Nanobody variants against a helical site on Peptidase M20

An arginine on one helix of the target, Peptidase M20 from Flavobacteriales, faces a cluster of acidic side chains on the starting nanobody. Around it lies a mostly helical surface of mixed hydrophobic and charged residues. All structures here are modelled, and each outcome comes from a prediction rather than an experiment.

Target sequence: MEIPDKLKFEYLLSLDNHIETKGIDNRKETMKKIFEITKKIADLGFGEKDIHGITTDEEVYIKYEKWRKANNV

Starting nanobody: QVQLQESGGGLVQPGGSLRLSCAASGDTDNIDIMGWYRQAPGHQRELVAVKDDEAAELYTESVKGRFTISRDNARKMVYLQMNSLKPEDTAVYYCNALGYVRLGGFRFFYHYWGQGTQVTVSS

Numbering runs sequentially along each chain, not by an antibody scheme. Each trial is compared with the reference, the best design so far, which begins as the starting nanobody.

Trial 1 makes the change Phe109→Met in CDR3, which is predicted to diminish binding sharply. The phenylalanine lies against the target's Leu15, Asp16, Ile19 and Thr55. Methionine loses Asp16 but keeps the others and adds a backbone hydrogen bond to Thr55, so the contacts do not explain so large a drop.

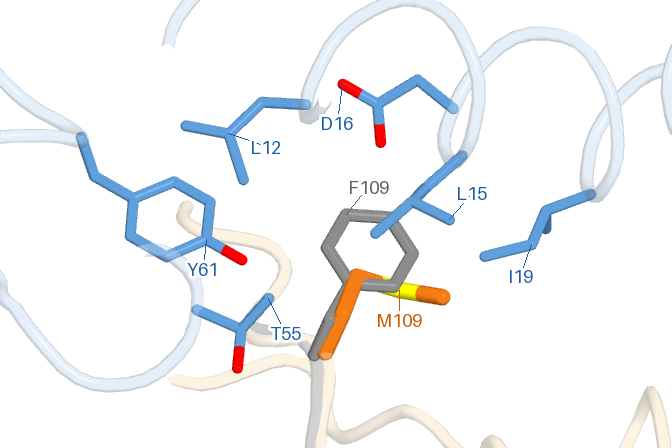
Phe109→Met, with the old side chain gray, the new one orange and the target's residues, including Leu15, Asp16 and Thr55, blue. Dashes in these pictures mark polar contacts in a single prediction; the text goes by what most predictions agree on, which may be fewer bonds.

In trial 2, Asp52→Gln in CDR2 is expected to give a much weaker binder. Aspartate hydrogen-bonds to the target's His18 and forms a salt bridge with its Arg27. Glutamine reaches only Arg27, and the binder's Asp53 also loses its salt bridge to that arginine. The longer side chain may fit this polar cluster poorly.

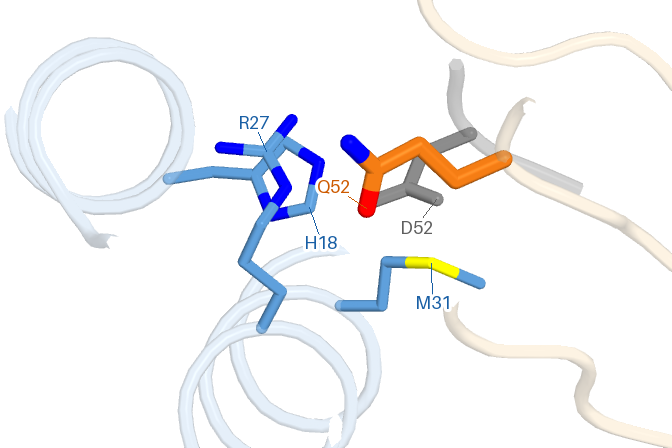
Asp52→Gln beside the target's His18 and Arg27.

Trial 3 tests Arg107→Lys in CDR3, and predicted affinity is essentially unchanged. Both side chains touch the target's Ile19 and form salt bridges with its Asp16 and Glu20, so either positive group seems to suit this acidic patch. The reference keeps arginine.

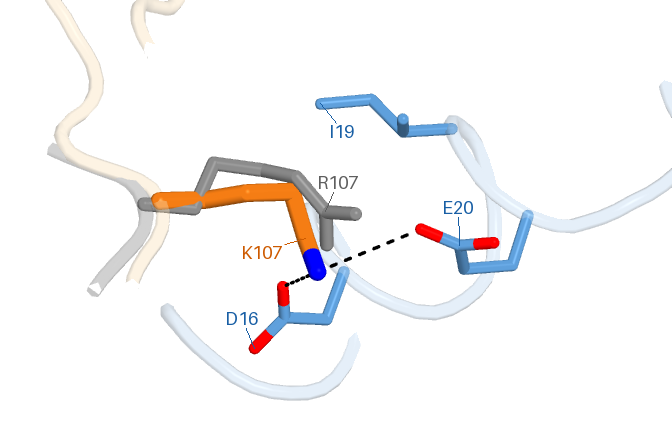
Arg107→Lys with the target's Asp16, Ile19 and Glu20.

Trial 4 combines Phe106→Tyr and Phe109→Tyr in CDR3, and the pair is predicted to boost binding. Residue 106 shifts from the target's Glu65 to its Glu58 and Tyr61. Tyr109 retains contact with the target's Leu15, Ile19 and Thr55, and its hydroxyl allows new hydrogen bonds to Asp16. Neither change can be credited separately, and both enter the reference.

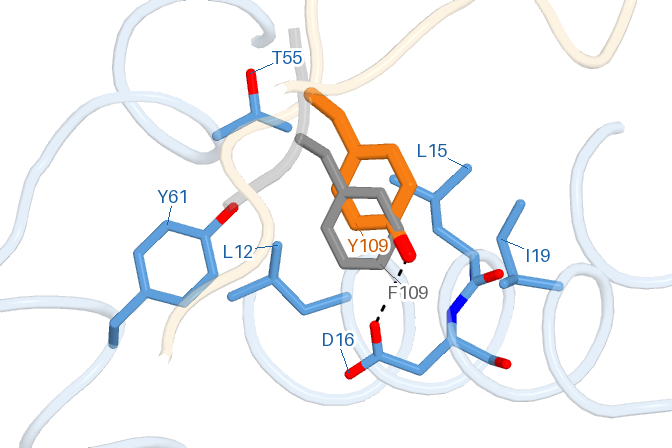
Phe109→Tyr among the target's Leu15, Asp16, Ile19 and Thr55.

With Leu58→Phe in CDR2 and Tyr109→Leu in trial 5, predicted affinity is lower. The binder's residue 58 leaves the target's Met31 and Lys32 for Phe35, while Leu109 gives up the target's Ile19 and the hydrogen bonds to Asp16. The cost could come from either position, and both changes are dropped.

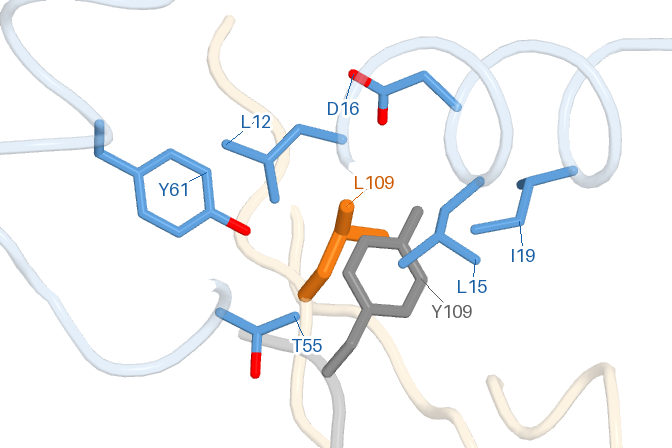
Tyr109→Leu near the target's Leu15, Asp16 and Thr55.

Trial 6 makes Leu58→Glu, which is expected to enhance affinity. Like leucine, glutamate rests against the target's Met31 and Lys32, and it also reaches Phe35. The binder's framework residue Leu47 picks up the target's Thr38. No salt bridge to Lys32 appears, so the gain may reflect better seating along this helix. The reference takes Glu58.

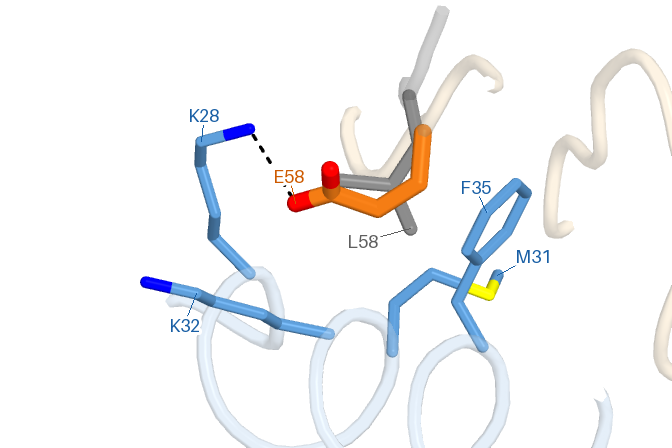
Leu58→Glu facing the target's Met31, Lys32 and Phe35.

Trial 7 applies Asp52→Gln to the updated reference, and predicted affinity is far lower. This time glutamine hydrogen-bonds to both His18 and Arg27 of the target, though the salt bridge and the contact with Met31 are gone. A hydrogen bond to His18 is apparently not enough by itself.

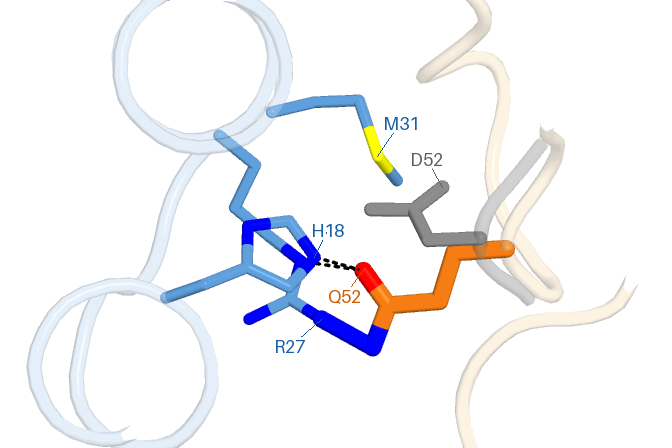
Asp52→Gln with the target's His18, Arg27 and Met31.

In trial 8, Asp32→Phe in CDR1 is expected to produce a stronger binder. Aspartate touches the target's Ile19 and pairs with its Arg27, whereas the ring spreads across Leu15, His18 and Ile19. Covering this largely hydrophobic helix face plausibly outweighs one salt bridge, especially as the acids of CDR2 still serve Arg27. Phe32 is carried forward.

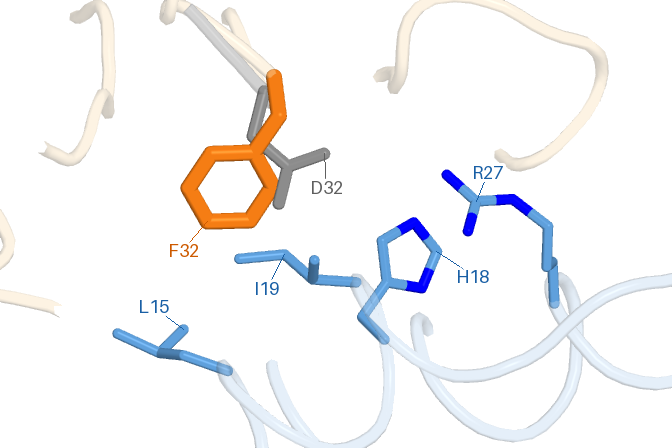
Asp32→Phe beside the target's Leu15, His18, Ile19 and Arg27.

Trial 9 pairs Tyr100→Lys with Phe108→Tyr in CDR3, with little predicted effect on binding. Lysine touches the target's Ile19 as tyrosine does, and Tyr108 adds the target's Thr56 and Glu58 to the existing contact with Tyr61. The wider contact brings no net gain, and the reference stays.

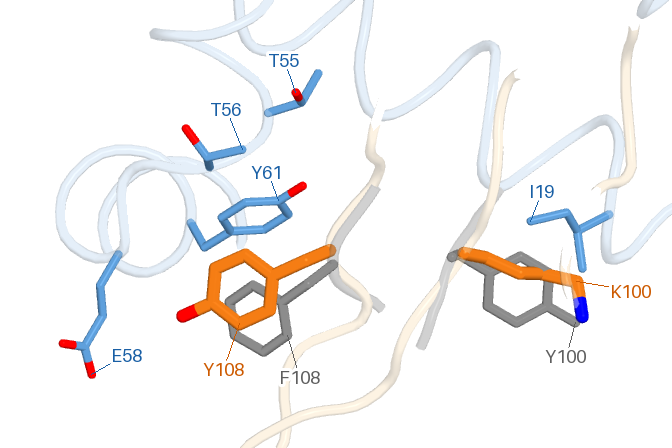
Tyr100→Lys and Phe108→Tyr with the target's Ile19, Thr56, Glu58 and Tyr61.

Asp52→Leu, in trial 10, is predicted to diminish binding severely. Leucine sits against the target's His18, Arg27 and Met31 but can form neither the hydrogen bond nor the salt bridge, and the binder's Glu54 loses its own pairing with Arg27. Leucine is close to aspartate in size, which suggests that polarity matters here too.

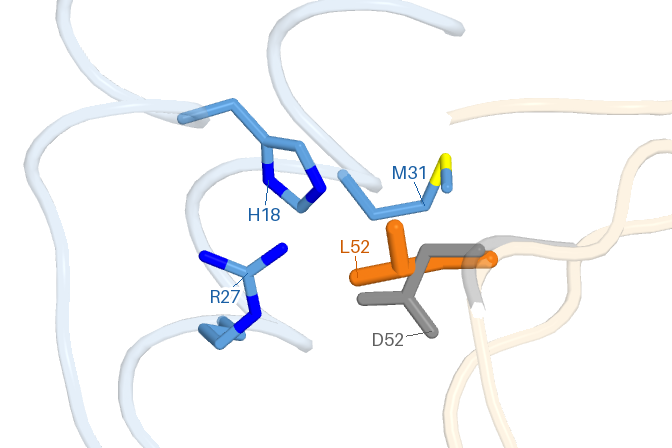
Asp52→Leu among the target's His18, Arg27 and Met31.

For Tyr109→Phe in trial 11, predicted affinity holds about level. The hydrogen bonds to the target's Asp16 vanish, while the ring gains contact with its Leu12 and Tyr61. The hydroxyl therefore looks dispensable in this setting, which cautions against crediting it for trial 4. Tyrosine remains in the reference.

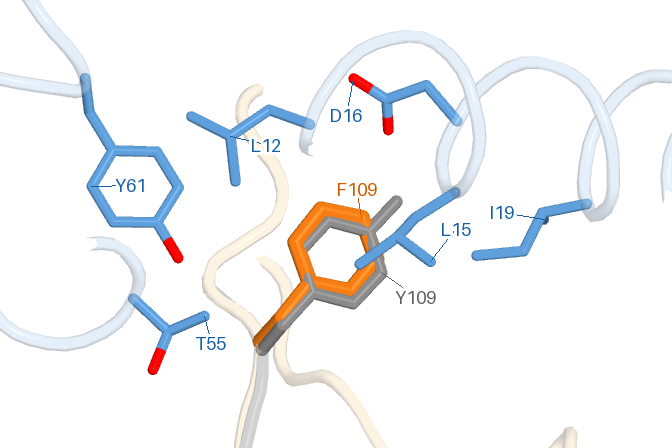
Tyr109→Phe with the target's Leu12, Leu15, Asp16 and Tyr61.

Trial 12 introduces Ile33→Asn in CDR1 and Tyr106→Leu, and the variant is expected to bind about as well as the reference. Residue 33 still touches the target's Met31, and residue 106, which in the current reference lies by the target's Glu65, stays there. Both positions appear tolerant, but neither change is kept.

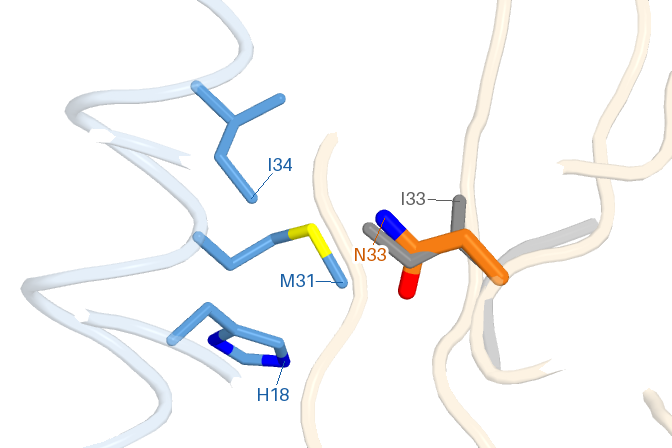
Ile33→Asn near the target's His18, Met31 and Ile34.

In trial 13, the binder's Glu58→Met leaves predicted affinity much as it is. Methionine meets the same target residues, Met31, Lys32 and Phe35. This suggests that a flexible side chain spanning all three matters more than a negative charge. Glutamate stays.

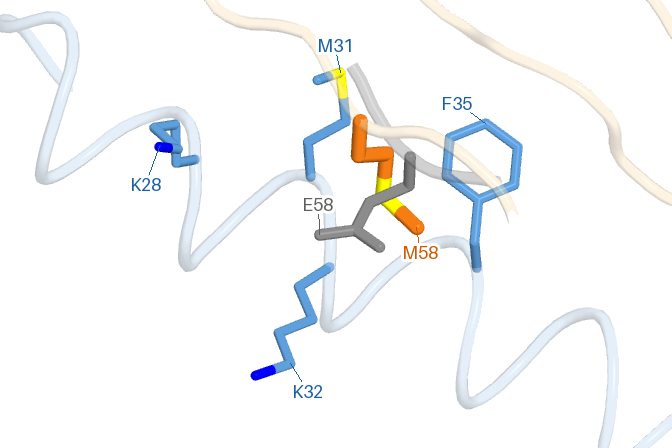
Glu58→Met facing the target's Met31, Lys32 and Phe35.

Trial 14 makes Tyr109→Val, and no real shift in affinity is predicted. Valine keeps the target's Leu15 and Thr55, with backbone hydrogen bonding to Thr55, but loses Asp16 and Ile19. The binder's Tyr106 and Arg107 gain contacts with the target's Tyr61, which may compensate. A ring is evidently not required, leaving methionine's result in trial 1 unexplained. The reference is unchanged.

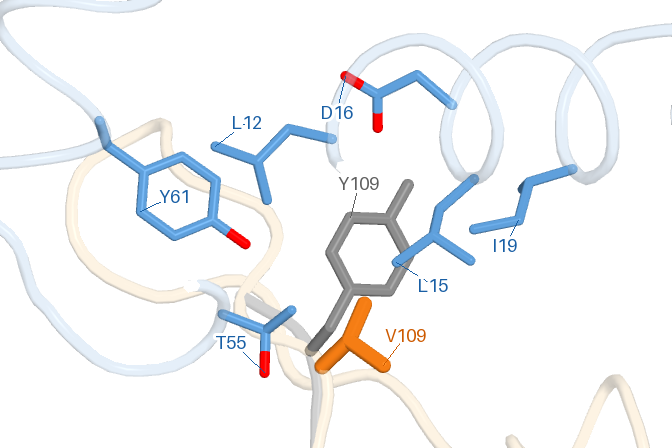
Tyr109→Val near the target's Leu15, Ile19 and Thr55.

Phe32→Tyr and Asp52→Glu, combined in trial 15, are expected to reduce affinity greatly. Tyr32 loses the target's Leu15. Glu52 retains the hydrogen bond to the target's His18 and the salt bridge with its Arg27, but the binder's Asp53 no longer pairs with that arginine. Extra length at 52 would fit the glutamine results, although the two changes cannot be separated.

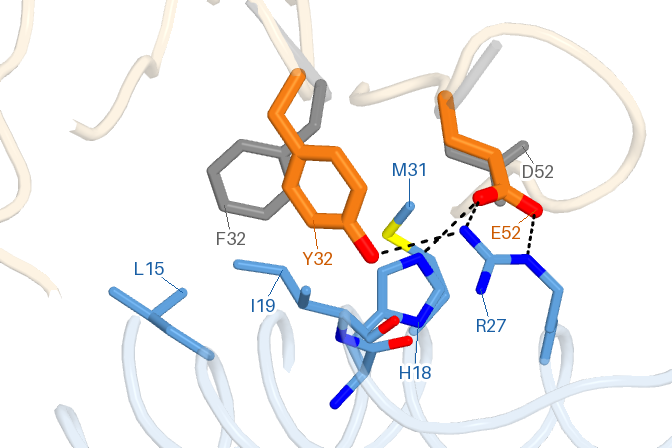
Phe32→Tyr and Asp52→Glu with the target's Leu15, His18 and Arg27.

Trial 16 joins Asp52→Tyr with Tyr109→Ile, and the variant is expected to be a far weaker binder. The complex cannot be modelled reliably, so there are no new contacts to read. Earlier trials cast suspicion on the bulky ring at 52, but isoleucine at 109 is not tested alone.

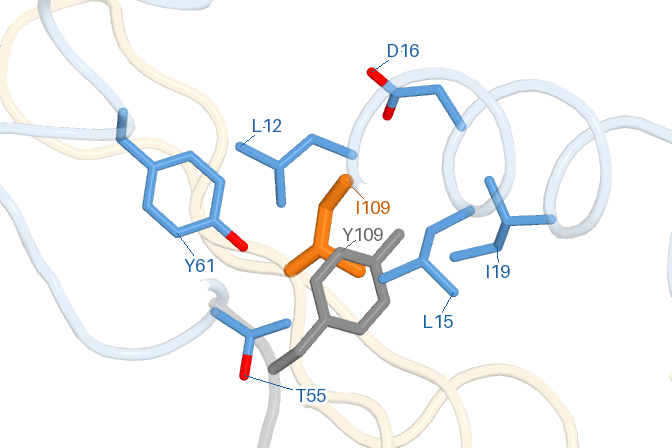
Tyr109→Ile with the target's Leu15, Asp16, Ile19 and Thr55.

With Asp52→Asn in trial 17, predicted affinity is about the same. Asparagine preserves the hydrogen bond to the target's His18 and the contacts with His18 and Met31, though not the salt bridge with Arg27. A short, polar side chain thus seems to count for more here than charge. The reference keeps aspartate.

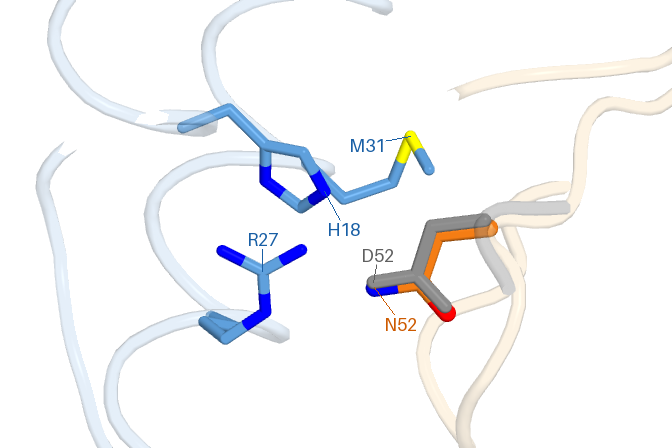
Asp52→Asn beside the target's His18, Arg27 and Met31.

The best design overall is the reference from trial 8, carrying Asp32→Phe, Leu58→Glu, Phe106→Tyr and Phe109→Tyr. Its interface is modelled with confidence, and its predicted affinity is far higher than that of the starting nanobody.

Final nanobody: QVQLQESGGGLVQPGGSLRLSCAASGDTDNIFIMGWYRQAPGHQRELVAVKDDEAAEEYTESVKGRFTISRDNARKMVYLQMNSLKPEDTAVYYCNALGYVRLGGYRFYYHYWGQGTQVTVSS

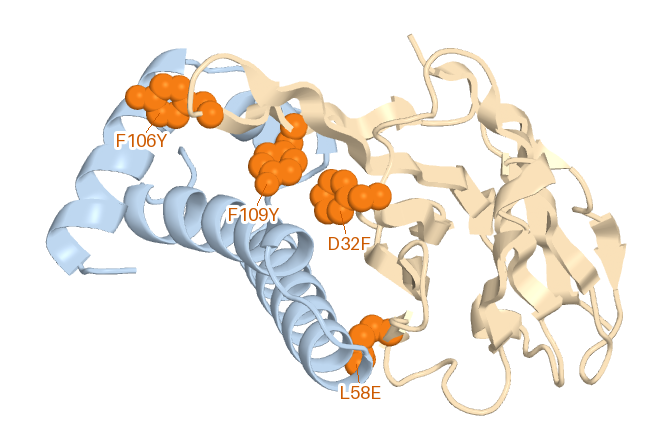
The whole final complex, with the target pale blue, the binder pale orange and the side chains that differ from the start as orange spheres.

The predictions favor, above all, a short polar side chain at binder position 52, aspartate or asparagine, that hydrogen-bonds to the target's His18 and lies against its Met31. Beside it, the binder's Asp53 and Glu54 pair with the target's Arg27. Phenylalanine is favored at binder position 32, over the target's Leu15 and Ile19, and flexible glutamate or methionine at binder position 58, across the target's Met31, Lys32 and Phe35. In CDR3, arginine or lysine at 107 suits the target's Asp16 and Glu20, and tyrosine, phenylalanine or valine at 109 fits against its Leu15 and Thr55. Binder positions 33, 100, 106 and 108 look more forgiving, though they are varied only in pairs. The predictions argue most strongly against longer or nonpolar side chains at 52 and against methionine at 109, and less clearly against phenylalanine at 58 combined with leucine at 109.